The target is an HTH arsR-type domain-containing protein.

Target sequence: MPDPSPEQPLYEIKANLFKALAHPARIRVLEILSTNGEPTAVSELLTATELEPTLLSQHLGVLKRHHVVTGNRTGNAVFYELAHPKISDLLVIARTFLIDTLGAQREQFDAISSLPPVTPR

Starting binder: MSKKEKLKKAIRRFLKGYEDFLFELKEEDENFDLDEIREDALDTFMMLYIEDLDDEDFDEIEKAFKEEWKKMVKDFLKKLNQ

All structures and binding outcomes here are computed predictions, judged by how a model scores the interface, and none has been measured.

## Mutant 1: positions 14 and 25

Phe14Arg + Leu25Ala ranks worse than the starting design, the first baseline. The binder's Phe14 rests against target Pro53 and Thr54, while Leu25, in its second helix, lies against target Arg65. The mutant has no reliable modelled placement. Either charging the first contact or trimming the second could cost nonpolar surface.

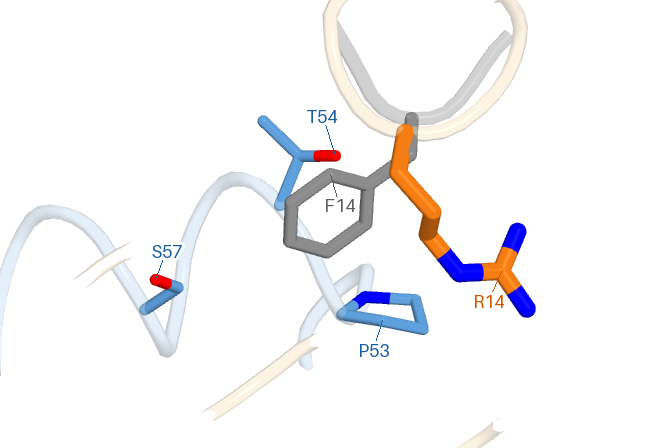
Phe14Arg beside target Pro53, Thr54 and Ser57, with the old side chain gray, the new one orange and target residues blue. The close-ups each come from a single predicted structure, whose polar contacts are dashed; some don't hold up in repeat predictions, and the text doesn't count them.

## Mutant 2: position 43

Asp43Asn ranks about level with the baseline and is not kept. In the binder's third helix, a salt bridge to target Arg73 becomes a hydrogen bond, and contact with target Val78 persists. Binder Thr44 also gains a hydrogen bond to target Ser57. A neutral acceptor of similar shape apparently serves as well as the charge.

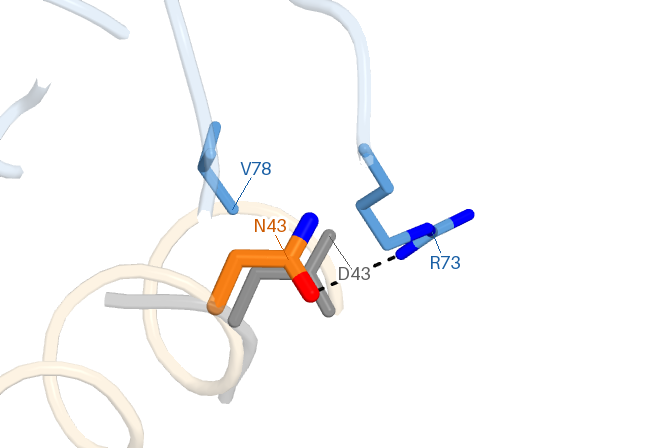
Asp43Asn with target Arg73 and Val78.

## Mutant 3: positions 21, 25 and 47

Phe21Tyr + Leu25Phe + Met47Lys is less likely to bind, by the model, which cannot settle on a pose. In the baseline, Phe21 covers target Gln58 and Val62, and Met47 meets target Val42, Ser43, Ala77 and Val78. Lysine would bring charge to that largely nonpolar patch, but its effect cannot be separated from those of the two aromatic substitutions.

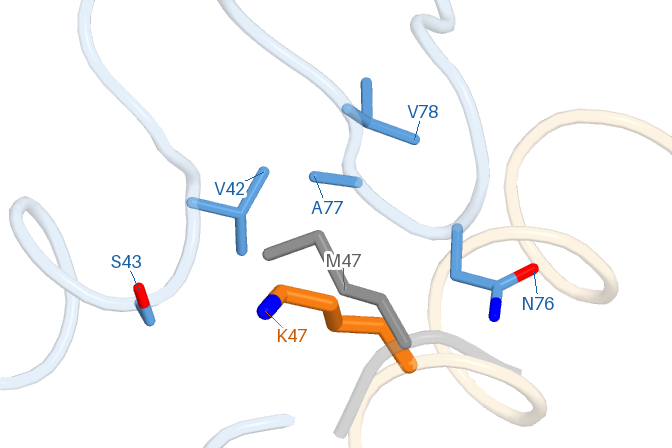
Met47Lys with target Val42, Ser43, Ala77 and Val78.

## Mutant 4: positions 18, 25 and 43

Tyr18His + Leu25Trp + Asp43Asn comes out behind in the prediction, with an uncertain binding mode. Tyr18, in the binder's second helix, normally lies over target Thr54 and Gln58 and hydrogen-bonds to Ser57. Since Asp43Asn alone is neutral, suspicion falls on the shorter histidine or on tryptophan's bulk near target Arg65.

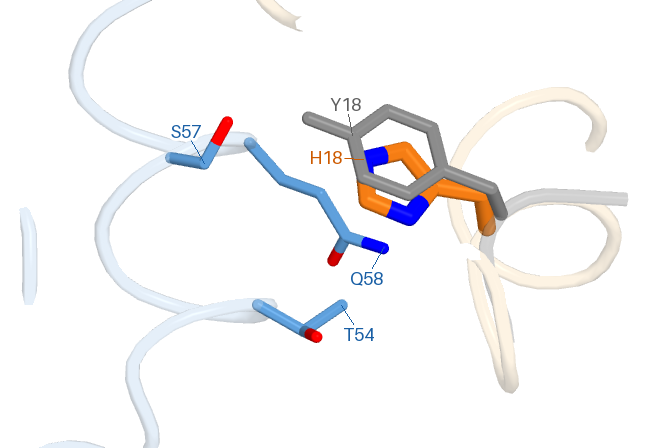
Tyr18His with target Thr54, Ser57 and Gln58.

## Mutant 5: positions 28 and 40

Glu28Asp + Asp40Thr is superior by the score and becomes the baseline. Binder residue 28 only grazes target Lys19, before and after. Residue 40, in the third helix, gives up a salt bridge with target Lys64 and instead contacts Leu60. Threonine's methyl group may suit that leucine, although neither mutation is tested alone.

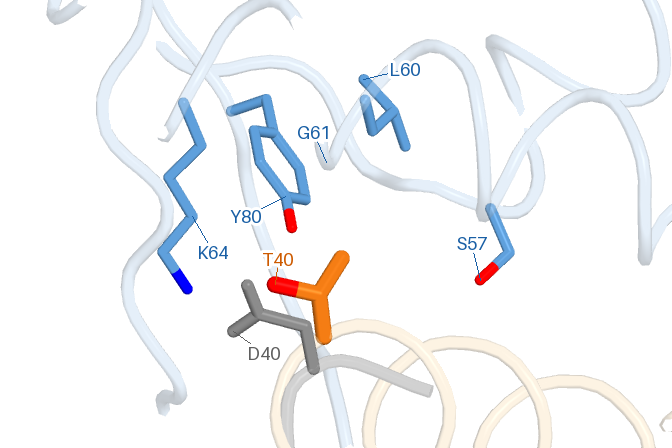
Asp40Thr with target Leu60, Lys64 and their neighbors.

## Mutant 6: position 18

Tyr18Phe is predicted to destabilize the complex. Removing just the hydroxyl eliminates the group that can hydrogen-bond to target Ser57, and the model no longer places the binder dependably. This suggests that the baseline relies on a polar partner for that serine.

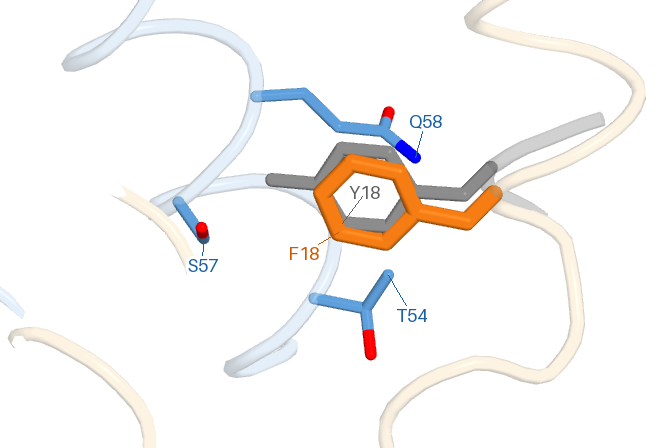
Tyr18Phe with target Thr54, Ser57 and Gln58.

## Mutant 7: positions 14 and 47

Phe14Gln + Met47Val is inferior by the score. Glutamine replaces the ring against target Pro53 and Thr54 with a polar chain, while valine puts a branched side chain where methionine meets target Val42 and Ala77. With no clear pose, either remains a possible cause.

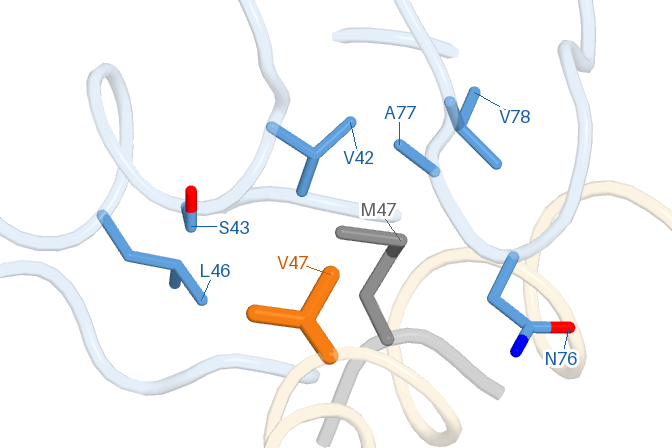
Met47Val with target Val42, Ala77 and Val78.

## Mutant 8: positions 14, 17 and 31

Phe14Leu + Gly17Tyr + Asn31Leu ranks far worse. In the baseline, all three binder residues take part in backbone hydrogen bonds, to target Thr54, Gln58 and Arg65 respectively. The mutant's placement is unresolved. Gly17 and Asn31 lie in loops, where these residue types often adopt conformations that others tolerate poorly, so altered backbone geometry is one plausible cause.

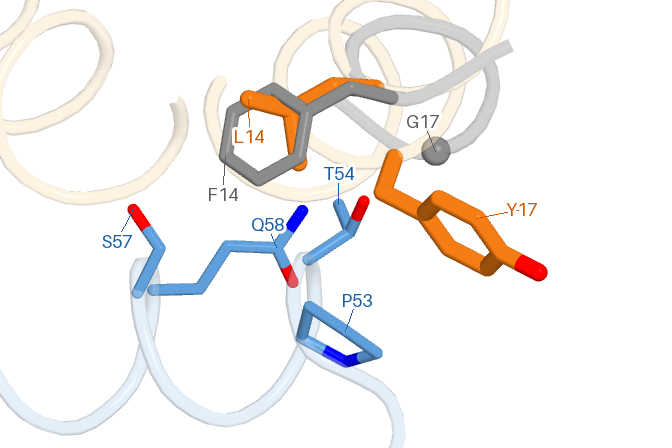
Phe14Leu and Gly17Tyr, laid onto the earlier design's pose, with target Pro53, Thr54, Ser57 and Gln58.

## Mutant 9: positions 18, 33 and 47

Tyr18Trp + Asp33Thr + Met47Ala falls behind the baseline in the prediction. Tryptophan still touches target Ser57 and Gln58 but loses the hydrogen bond to Ser57 and the contact with Thr54. Binder residue 33 loses its faint contact with target Arg65, and Ala47 retains only target Val42. New contacts between binder Asp28 and target Lys19 apparently do not compensate.

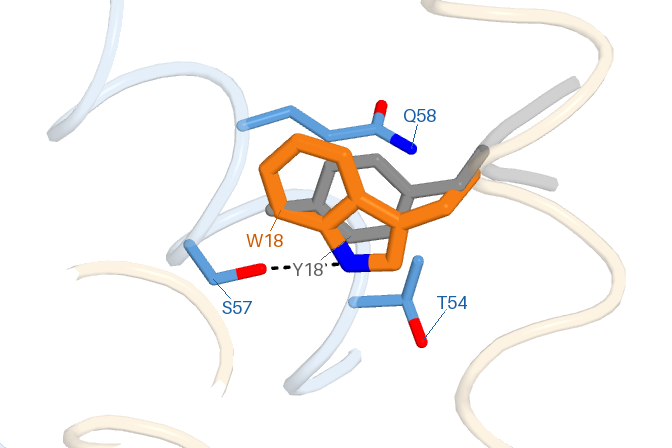
Tyr18Trp with target Thr54, Ser57 and Gln58.

## Mutant 10: positions 33, 36 and 41

Asp33Ser + Glu36Gln + Ala41Leu is much less likely to bind, by the model, and yields no trustworthy pose. The binder's two acids only brush target Arg65, and Ala41 only brushes target Ser57, so direct contacts explain little. Lost electrostatic attraction or crowding by leucine may contribute.

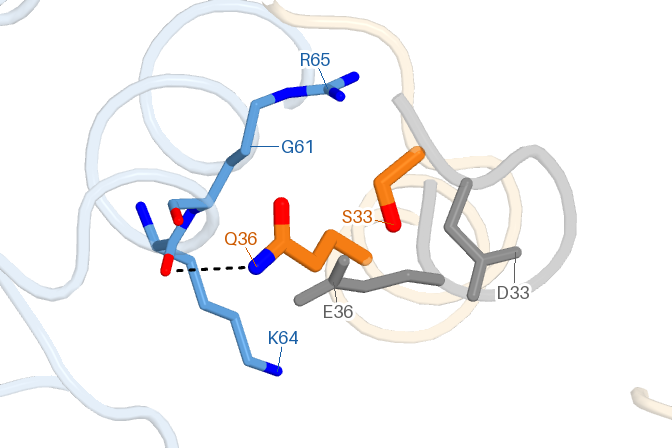
Glu36Gln and Asp33Ser with target Gly61, Lys64 and Arg65.

## Mutant 11: positions 37, 47 and 58

Ile37Val + Met47Arg + Phe58Met ranks worse, with its docking left in doubt. Binder Ile37 and Phe58 are marginal to the interface, whereas Met47 sits against target Val42 and Ala77. Arginine, like lysine earlier, seems poorly suited there, though both appear only alongside other mutations.

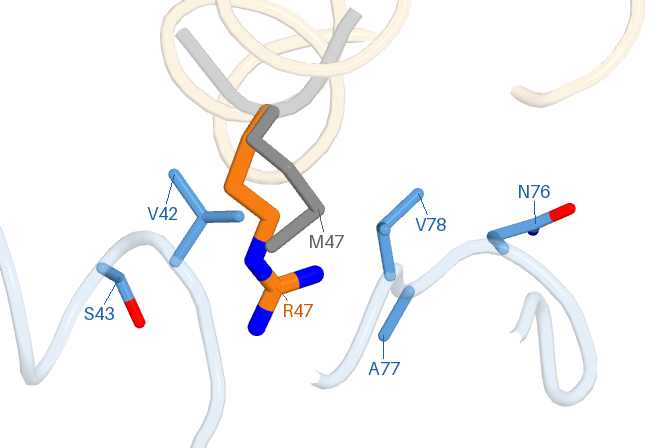
Met47Arg with target Val42, Ala77 and Val78.

## Mutant 12: position 47

Met47Ala comes out far ahead in the prediction and becomes the baseline. Alanine contacts target Val78 in place of Val42 and Ala77, while neighboring binder Leu48 gains contacts with target Val42, Ser43 and Leu46. The small side chain seems to make room for the leucine to settle in. Mutant 9 also carries this alanine, so its setback probably stems from the accompanying mutations.

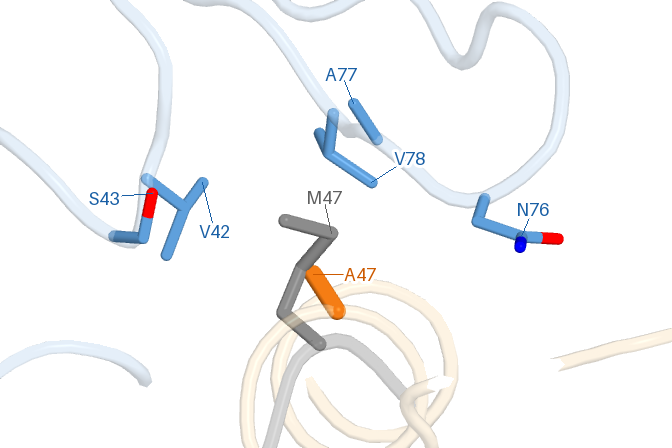
Met47Ala with target Val42, Ser43, Ala77 and Val78.

## Mutant 13: position 46

Met46Gly makes no appreciable difference to the score and is not adopted. This third-helix binder residue exchanges a glancing contact with target Arg73 for one with Asn76. Its side chain appears to contribute little to recognition.

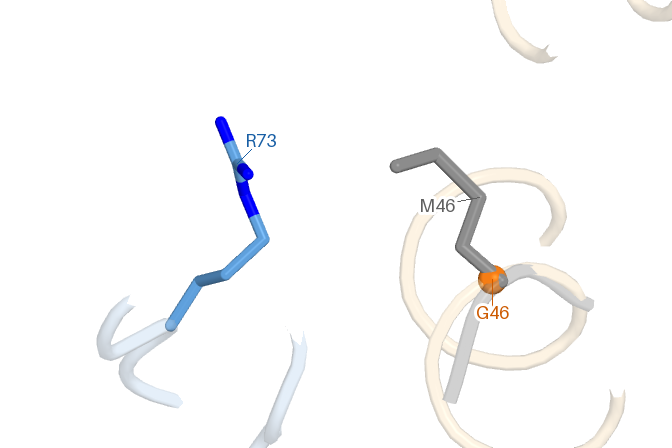
Met46Gly with target Arg73.

## Mutant 14: positions 32, 41 and 43

Phe32Ile + Ala41Phe + Asp43Thr is far inferior by the score, and the model finds no convincing arrangement. Threonine cannot keep the salt bridge to target Arg73, but the neutral Asp43Asn result argues against charge loss as the whole explanation. Binder Phe32 and Ala41 hardly reach the target, so disturbed packing within the binder is another possibility.

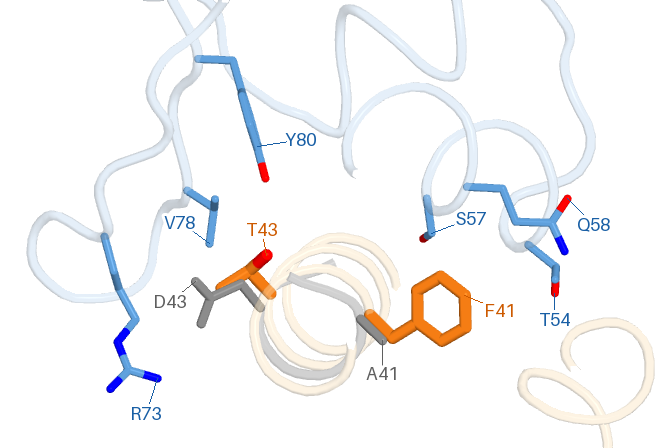
Asp43Thr and Ala41Phe with target Ser57, Arg73, Val78 and their neighbors.

## Mutant 15: position 48

Leu48Phe ranks worse. Leucine contacts target Val42, Ser43, Leu46 and Pro53, whereas phenylalanine keeps only Pro53. Binder Ala47 shifts from target Val78 to Val42, and binder Phe14 loses target Ser57. The rigid ring seems to fit this patch poorly, so shape matters as well as hydrophobicity.

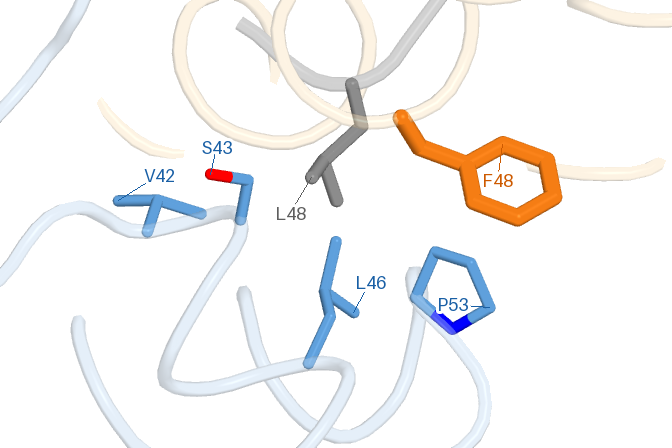
Leu48Phe with target Val42, Ser43, Leu46 and Pro53.

## Mutant 16: positions 17, 21 and 53

Gly17Phe + Phe21Met + Leu53Val is predicted to destabilize the complex markedly, leaving the pose undetermined. A ring again replaces the glycine whose backbone bonds to target Gln58, and a flexible chain replaces the ring over target Gln58 and Val62. Binder Leu53 has no lasting target contact, making the first two mutations likelier causes.

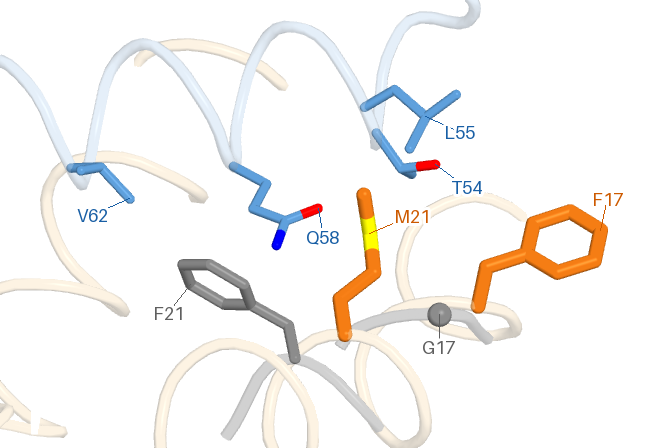
Phe21Met and Gly17Phe with target Thr54, Gln58 and Val62.

## Mutant 17: positions 21, 43 and 51

Phe21Met + Asp43Glu + Glu51His comes out far behind in the prediction, and the binder shifts. Met21 contacts target Thr54 and Gln58, abandoning Val62. The longer Glu43 pairs with target Lys64 instead of Arg73 and hydrogen-bonds to Tyr80, while binder residue 51 stays clear of the target. Binder Glu36 gains a salt bridge to target Arg65, but Phe14 loses its hold on target Pro53 and Thr54. The new polar contacts apparently cannot offset these losses.

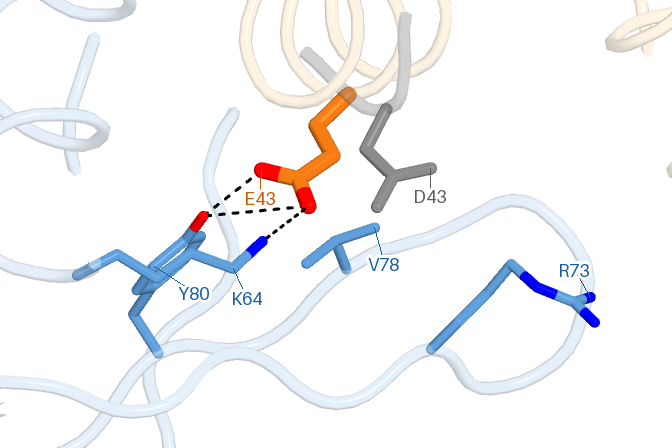
Asp43Glu with target Lys64, Arg73, Val78 and Tyr80.

## Mutant 18: positions 18, 44 and 58

Tyr18Phe + Thr44Asp + Phe58Leu is more likely to bind, by the model, and is kept. Phe18 stays against target Thr54 and Gln58 but lacks the hydrogen bond to Ser57. Where Thr44 simply touches that serine, Asp44 hydrogen-bonds to both target Ser57 and Tyr80. Binder Leu58 remains peripheral, and Ala47 gains target Ala77. Aspartate may take over the tyrosine's polar role, which would explain why Tyr18Phe is tolerated here but not in mutant 6, although the baseline also differs at position 47.

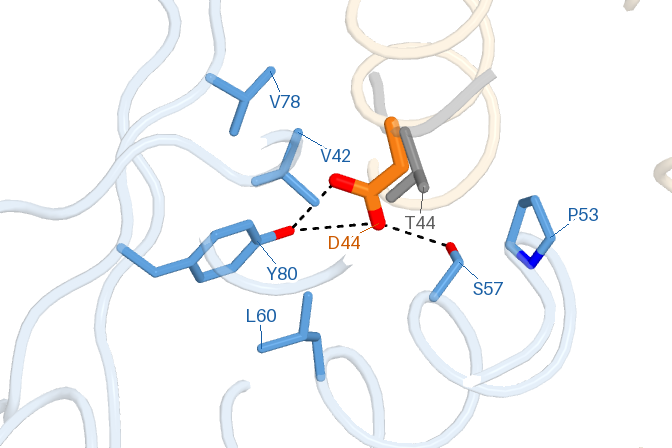
Thr44Asp with target Ser57, Tyr80 and their neighbors.

## The resulting design and what the predictions favor

The best design carries Tyr18Phe + Glu28Asp + Asp40Thr + Thr44Asp + Met47Ala + Phe58Leu. It ranks far better than the start, and its predicted interface is confident.

Final binder: MSKKEKLKKAIRRFLKGFEDFLFELKEDDENFDLDEIRETALDDFMALYIEDLDDEDLDEIEKAFKEEWKKMVKDFLKKLNQ

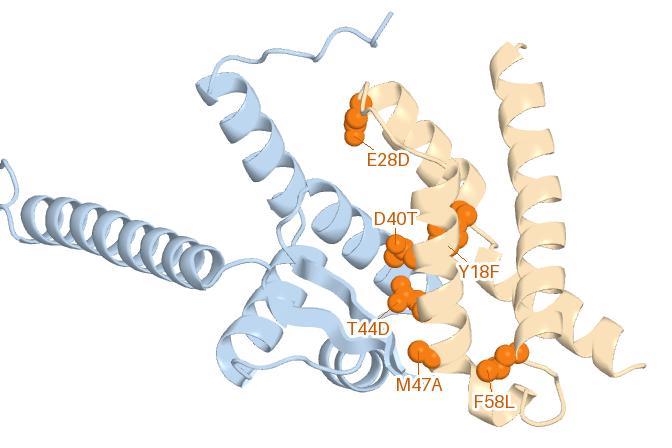
The whole final complex, with the target pale blue, the binder pale orange and side chains that differ from the start as orange spheres.

The predictions favor binder rings at positions 14, 18 and 21, covering target Pro53, Thr54, Gln58 and Val62, with Gly17 offering its backbone to Gln58. The clearest preferences, from single mutations, are for small alanine at 47, against target Ala77 and Val78, and leucine at 48, against target Val42, Ser43, Leu46 and Pro53.

Target Ser57 appears to need a hydrogen-bonding partner, either Tyr18 or Asp44, the latter also reaching target Tyr80. Aspartate or asparagine at 43 suits target Arg73. In the final model, Thr40 hydrogen-bonds to target Lys64, while Leu25 and Glu30 give target Arg65 a nonpolar contact and a salt bridge.

The predictions disfavor phenylalanine at 48, methionine in place of alanine at 47, and leaving target Ser57 without a polar partner. More tentatively, since the evidence comes from combined mutations, they argue against replacing Phe14 or Phe21, adding bulk at 17 or 41, and placing a positive charge at 47.